Engineer: A phenylalanine on a helix, flanked by alanines and an isoleucine, marks this site on a ThiS family protein from unclassified Candidatus Bathyarchaeota. Our binder is a nanobody, numbered sequentially rather than by an antibody scheme.

Target: MTAYVKVLLHAAFREIAGEREILEEVGSGSTLKDILGRLGKRYGKDFNEIIDSETGEISSEVLVMVNGKSVRRTDIELRDKDTLMITVPVGGG

Starting binder: QVQLVESGGGLVQAGGSLRLSCAASGSISSIQLMGWYRQAPGKQRELVAAILLKAIRVYADSVKGRFTLSRDNAKNTVYLQMNSLKPEDTAVYYCNVYTGTKYWGQGTQVTVSS

Predicted complex (target, then binder):
Amino acid sequence: MTAYVKVLLHAAFREIAGEREILEEVGSGSTLKDILGRLGKRYGKDFNEIIDSETGEISSEVLVMVNGKSVRRTDIELRDKDTLMITVPVGGG
Amino acid sequence: QVQLVESGGGLVQAGGSLRLSCAASGSISSIQLMGWYRQAPGKQRELVAAILLKAIRVYADSVKGRFTLSRDNAKNTVYLQMNSLKPEDTAVYYCNVYTGTKYWGQGTQVTVSS
Repeated sequence: MTAYVKVLLHAAFREIAGEREILEEVGSGSTLKDILGRLGKRYGKDFNEIIDSETGEISSEVLVMVNGKSVRRTDIELRDKDTLMITVPVGGG
Repeated sequence: QVQLVESGGGLVQAGGSLRLSCAASGSISSIQLMGWYRQAPGKQRELVAAILLKAIRVYADSVKGRFTLSRDNAKNTVYLQMNSLKPEDTAVYYCNVYTGTKYWGQGTQVTVSS
């Protein structure tokens, strides 16, 4: 049985990736950090700056949500059927 | 509307350097991404480097370590410093800005001879 996370890419991230939605296979103990690293390999691009190197957390310039909740820690575990969304924070209007 | 002015292309020998610039003007308050794509003859246009928002930089793996993208926020200008150029880098380089709408520069030729 294979477990998957749905990854939704919005705004500037969708533009860079060229895709809106993908499925990423996850195993026991897979974390948000692991999935973010796999996106870099998938697209042949270095996305390391999404993670702030000093704090190890998601950069304040990026919005990452897991199952509709904003997250900043990258060591959270992702499980089968989780939804991960990556976008930019909405600007005022 | 956003207007883009590109400069800096040209002919250079392998191992050399060039610096591209792209200045954005007009309705620039909503810029989410500024960067560079390139297209070689017979190939699809591909991302080279982009800055998301103010500071998050994304590079194609093929140019990482050789190319550096920087942004002057006061001028809404991005610069692509291209070092250790290879013949494979030969392409038309296009400035790209995304605000919810895509804007493209006219393109500038970079030719790297051996």

Analyst: Every structure and outcome here is a computed prediction about the interface, with nothing measured.

Engineer: Binder Y98, in CDR3, lies against target A11, A12 and E15. Does Y98F undermine what the starting design does well?

Analyst: No, it is predicted to keep pace. Phenylalanine touches the same residues, so the hydroxyl seems dispensable. The starting design remains the current lead.

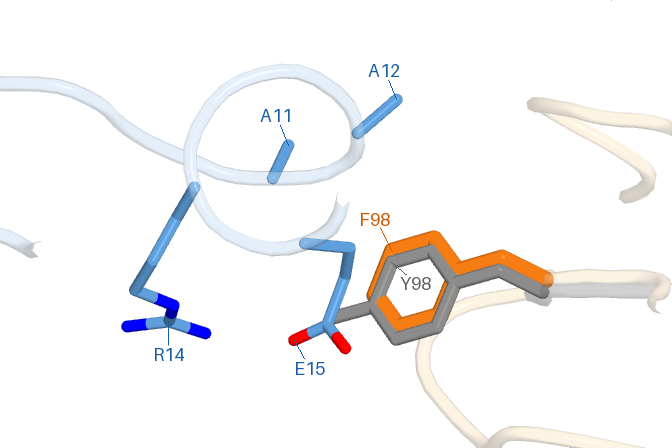
Y98F beside target A11, A12 and E15, with the old side chain gray, the new one orange and target residues blue. Here and below, any dashes link polar atoms that lie close in one sampled model; only those that persist from model to model count as bonds in the text.

Engineer: The backbone of binder A55, in CDR2, hydrogen-bonds to target E61. Would A55S/Y98E leave binding unaffected?

Analyst: No, predicted binding drops sharply, and no reliable pose emerges. A glutamate beside target E15 could be repelled, though the two edits aren't separated here.

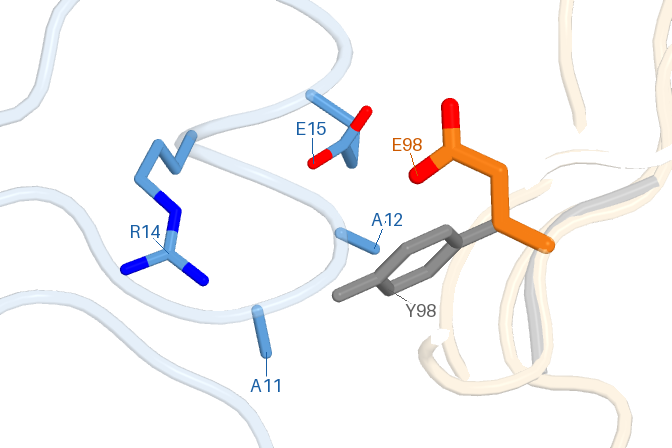
Y98E overlaid on the earlier pose, near target A11, A12 and E15.

Engineer: Binder L52, in CDR2, rests on target A12, F13 and I16. Is binding better with L52I?

Analyst: Yes, the prediction is better, and this becomes the current lead. The partners are unchanged; isoleucine's earlier branching may fit this hydrophobic patch more snugly.

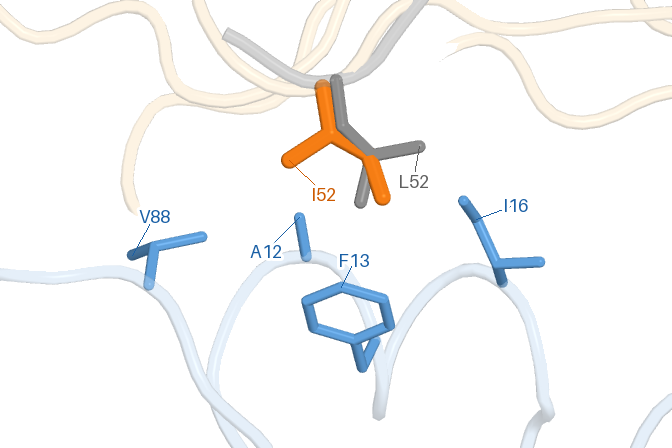
L52I against target A12, F13 and I16.

Engineer: Binder V58, also in CDR2, touches target I16, K45 and F47. True or false: I52L/V58N binds about as well as the current lead?

Analyst: False; it is predicted to be far worse, with no dependable pose. Leucine at 52 gave a bound pose before, so suspicion falls on putting a polar amide among greasy neighbours.

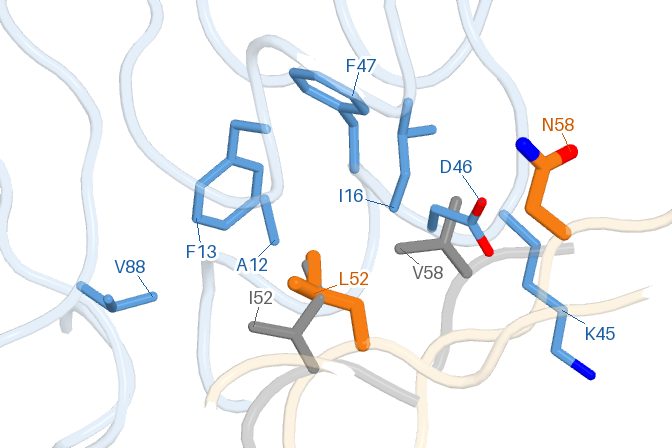
I52L/V58N with target A12, F13, I16, K45 and F47.

Engineer: Binder L53, in CDR2, contacts target E61 and V88. Would you call L53M stronger or weaker?

Analyst: Stronger, as modelled, so the current lead now carries L52I/L53M. Methionine keeps both partners, and its flexible, unbranched chain may settle between them more easily.

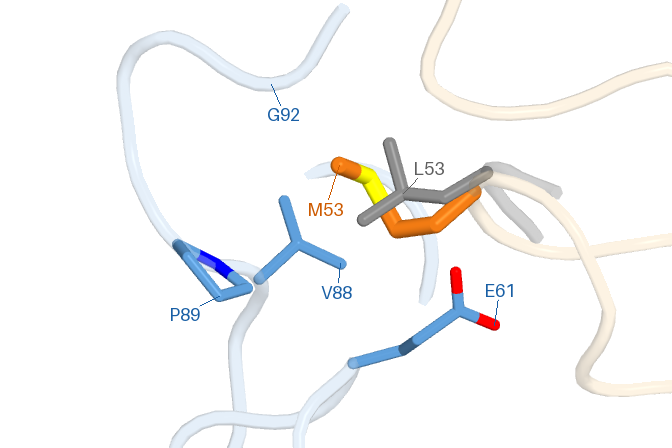
L53M near target E61, V88 and P89.

Engineer: Binder Y98 now touches target A11 and E15. What would you expect Y98R to do to binding?

Analyst: Probably weaken it greatly, and the binder's placement becomes uncertain. Arginine could in principle pair with E15, but charge apparently cannot replace a flat ring against this helix.

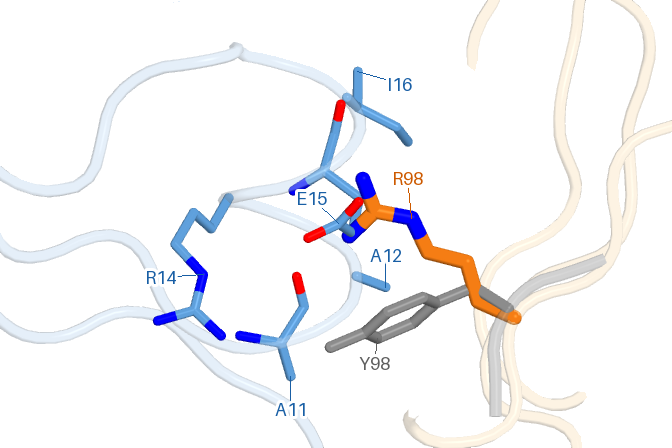
Y98R overlaid on the earlier pose, near target A11, R14 and E15.

Engineer: Binder Q32, in CDR1, leans on target V88. Does Q32G undermine the current lead?

Analyst: Yes, badly, in the prediction, which offers no trustworthy pose. Glycine removes the side chain that meets V88 and may also loosen the loop.

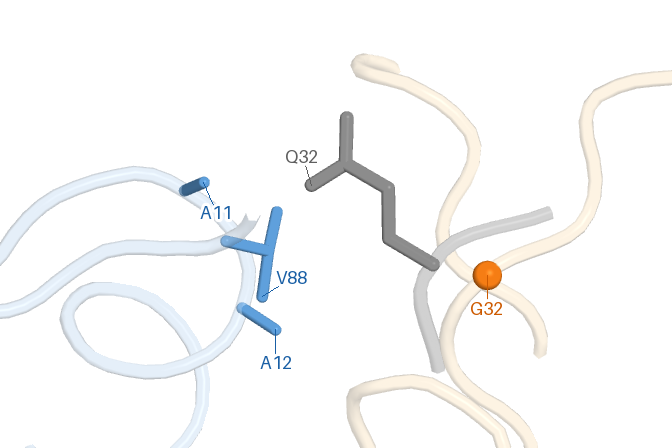
Q32G overlaid on the earlier pose, near target A12 and V88.

Engineer: Binder I56, in CDR2, nestles against target E49, E61 and V62. Is it true that I56T would leave binding unaffected?

Analyst: No, computed binding falls steeply, and the pose is unresolved. Threonine keeps the branching but is smaller and polar, so this spot probably needs hydrocarbon bulk despite its acidic neighbours.

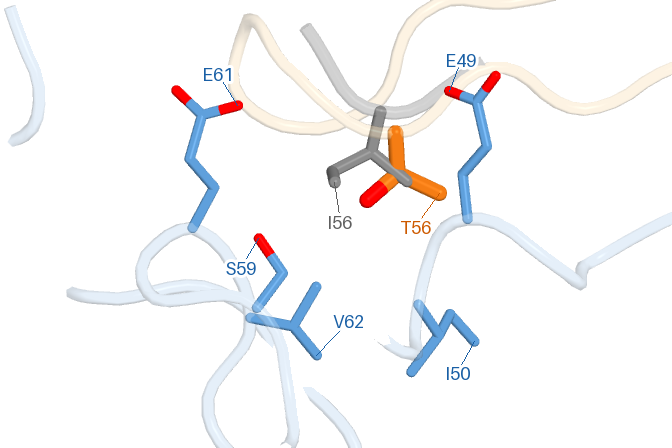
I56T overlaid on the earlier pose, among target E49, I50, E61 and V62.

Engineer: Binder Y59, in CDR2, makes a backbone-to-backbone hydrogen bond with target D46. Does Y59I/Y98I bind better?

Analyst: No, it is predicted to bind worse. The backbone bond survives and binder framework residue L47 gains target I16, but I98 loses A11 and keeps only E15. Losing that ring may matter, though either edit could be responsible.

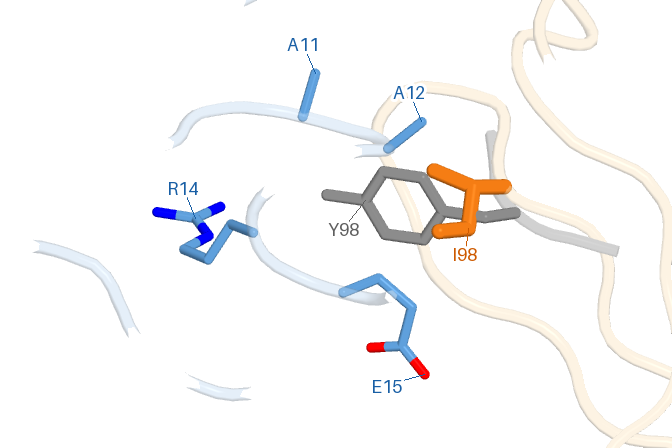
Y98I near target A11, A12 and E15.

Engineer: Take the same two tyrosines, facing target D46 and the A11 helix. True or false: Y59R/Y98W about equals the current lead?

Analyst: False; the mutant is predicted to be worse. The D46 bond persists, while W98 touches A11, A12 and E15 and hydrogen-bonds to E15. Those added contacts don't explain the decline, and the cost may lie with either edit.

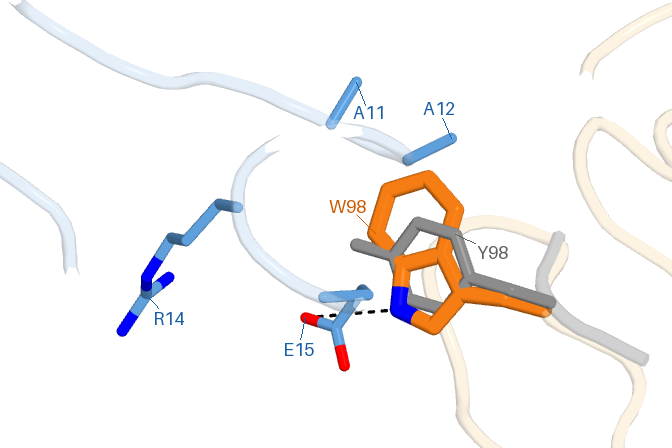
Y98W beside target A11, A12 and E15.

Engineer: Binder K102, in CDR3, forms a salt bridge with target E15. Is K102G stronger or weaker?

Analyst: Much weaker, by prediction, with no convincing pose. Glycine gives up the charge pairing and adds flexibility, and either could unsettle CDR3.

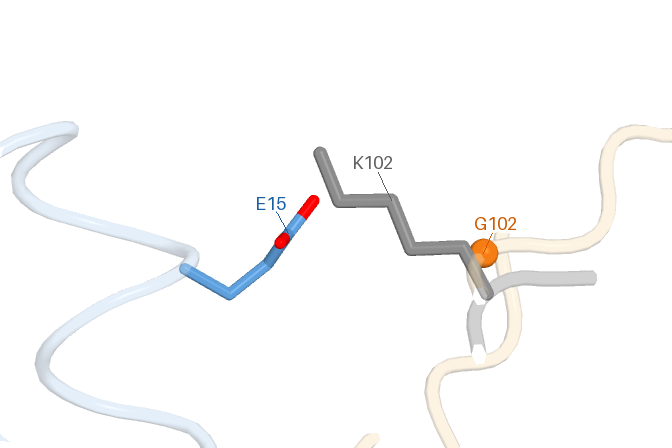
K102G near target E15.

Engineer: Binder M53 sits against target E61 and V88, and Y59 bonds to target D46. What do you expect from M53L/Y59F?

Analyst: Probably a large loss of binding. Both positions keep their partners, but binder Q32 loses target V88. Undoing the helpful methionine likely contributes, although Y59F may share the blame.

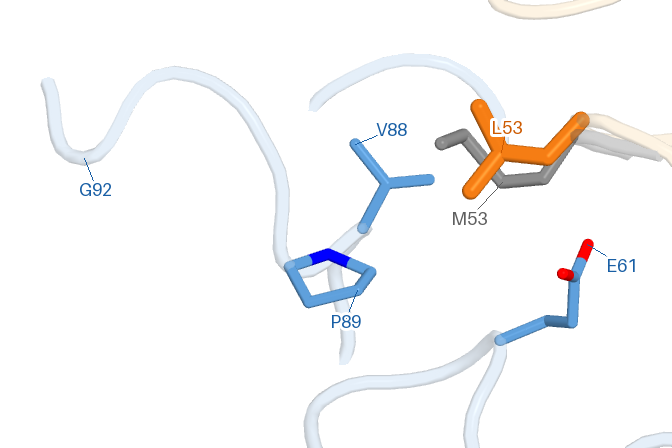
M53L near target E61, V88 and P89.

Engineer: Binder R57, in CDR2, holds target E49 through packing, a salt bridge and a backbone hydrogen bond. Binder V58 now touches target K45 and F47. Does R57Q/V58P undermine the current lead?

Analyst: Yes, severely in the model, leaving no clear pose. Glutamine cannot form the salt bridge, and proline could distort the stretch of backbone that bonds to the target. Their effects can't be told apart.

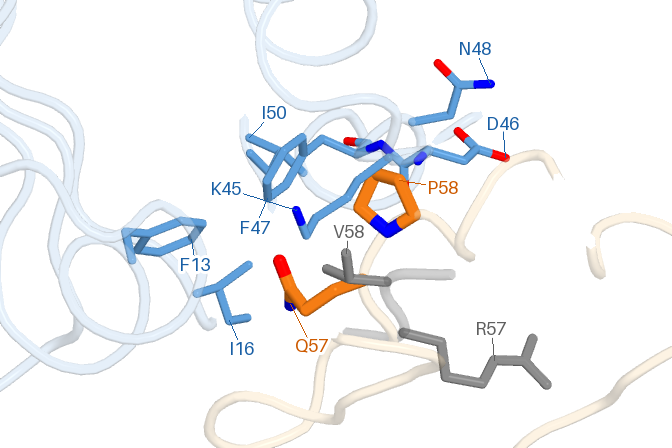
R57Q/V58P overlaid on the earlier pose, near target K45, D46 and F47.

Engineer: With binder R57 on target E49, and Y98 on target A11 and E15, would R57M/Y98G leave binding unaffected?

Analyst: No, binding is expected to fall a long way, and the pose is unreliable. The mutant loses both a charge pair and an aromatic ring, and either loss might suffice.

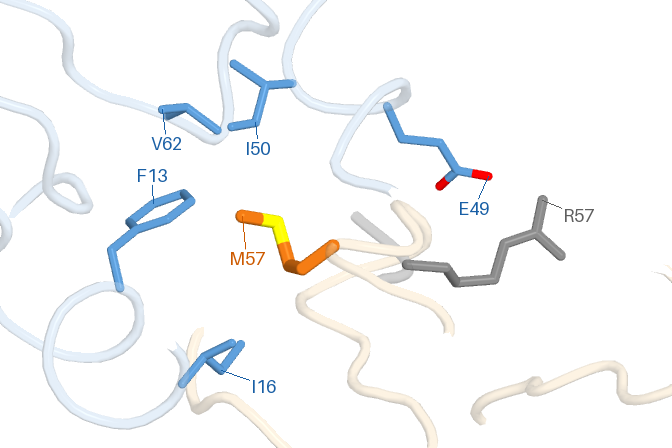
R57M overlaid on the earlier pose, near target E49, I50 and V62.

Engineer: Binder M34, in CDR1, has no consistent target contact, while A55 bonds to target E61 through its backbone. Is binding better with M34W/A55S?

Analyst: Yes, it is predicted to be better, and both edits join the current lead. S55 keeps the backbone bond and adds another hydrogen bond to E61. Binder L47 gains target I16, and binder I56 gains target I50. W34 still has no consistent target contact but might reshape the loops from within, so neither edit earns sole credit. The result also suggests that Y98E drove the earlier A55S/Y98E loss.

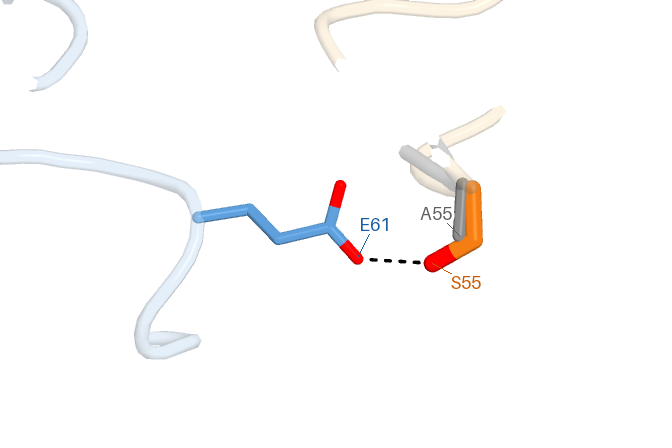
A55S beside target E61.

Engineer: Binder K54, in CDR2, also bonds to target E61 through its backbone. True or false: K54R binds about as well as the current lead?

Analyst: True, about equally in the prediction, so K54 stays. Arginine keeps that bond, as expected for a contact made by the main chain.

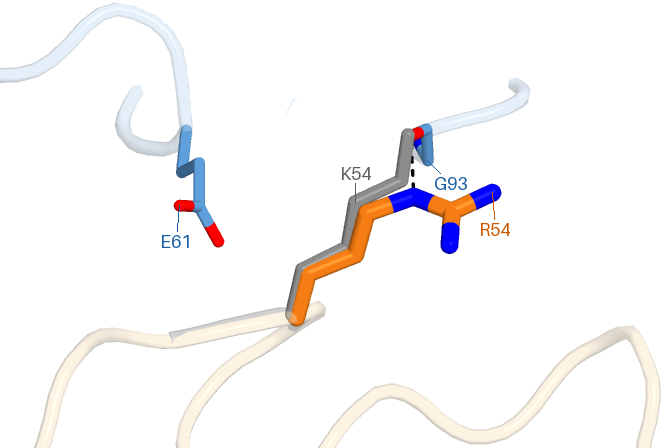
K54R near target E61 and G93.

Engineer: Which design comes out best overall?

Analyst: The one carrying M34W/L52I/L53M/A55S. It is predicted to bind far better than the start, with a confidently modelled interface.

Final binder: QVQLVESGGGLVQAGGSLRLSCAASGSISSIQLWGWYRQAPGKQRELVAAIIMKSIRVYADSVKGRFTLSRDNAKNTVYLQMNSLKPEDTAVYYCNVYTGTKYWGQGTQVTVSS

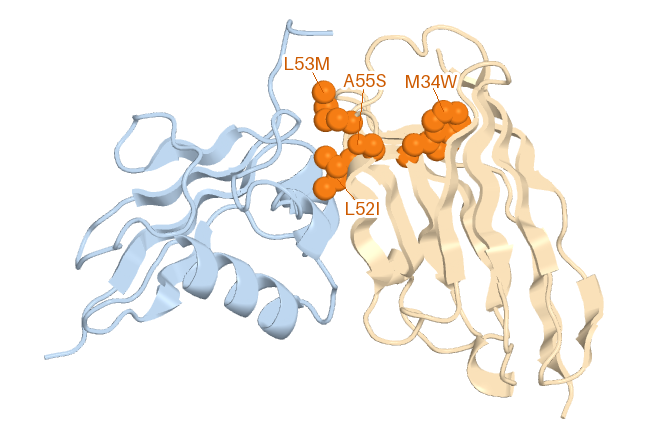
The final complex, with the target pale blue, the binder pale orange and side chains that differ from the start as orange spheres.

Engineer: What does this target want from a binder?

Analyst: The predictions favor a hydrophobic centre built on CDR2: isoleucine at binder 52 against target A12, F13 and I16, methionine at 53 against V88, and nonpolar side chains at 56 and probably 58. Binder Q32 also covers V88, and tyrosine or phenylalanine suits binder 98 beside target A11 and E15.

Around that centre, the modelled interface pairs binder K102 with target E15, R57 with E49, and framework K64 with D46, though K64 is untested. It also keeps backbone bonds to target G44, D46, E49 and E61. Serine at binder 55 is favored in combination with tryptophan at 34.

The predictions argue against glycine at binder 32 or 102, charge at 98, and small polar residues at 56 or, less certainly, 58. Replacing R57 or Y59 also looks risky, although those edits only ever appear alongside others.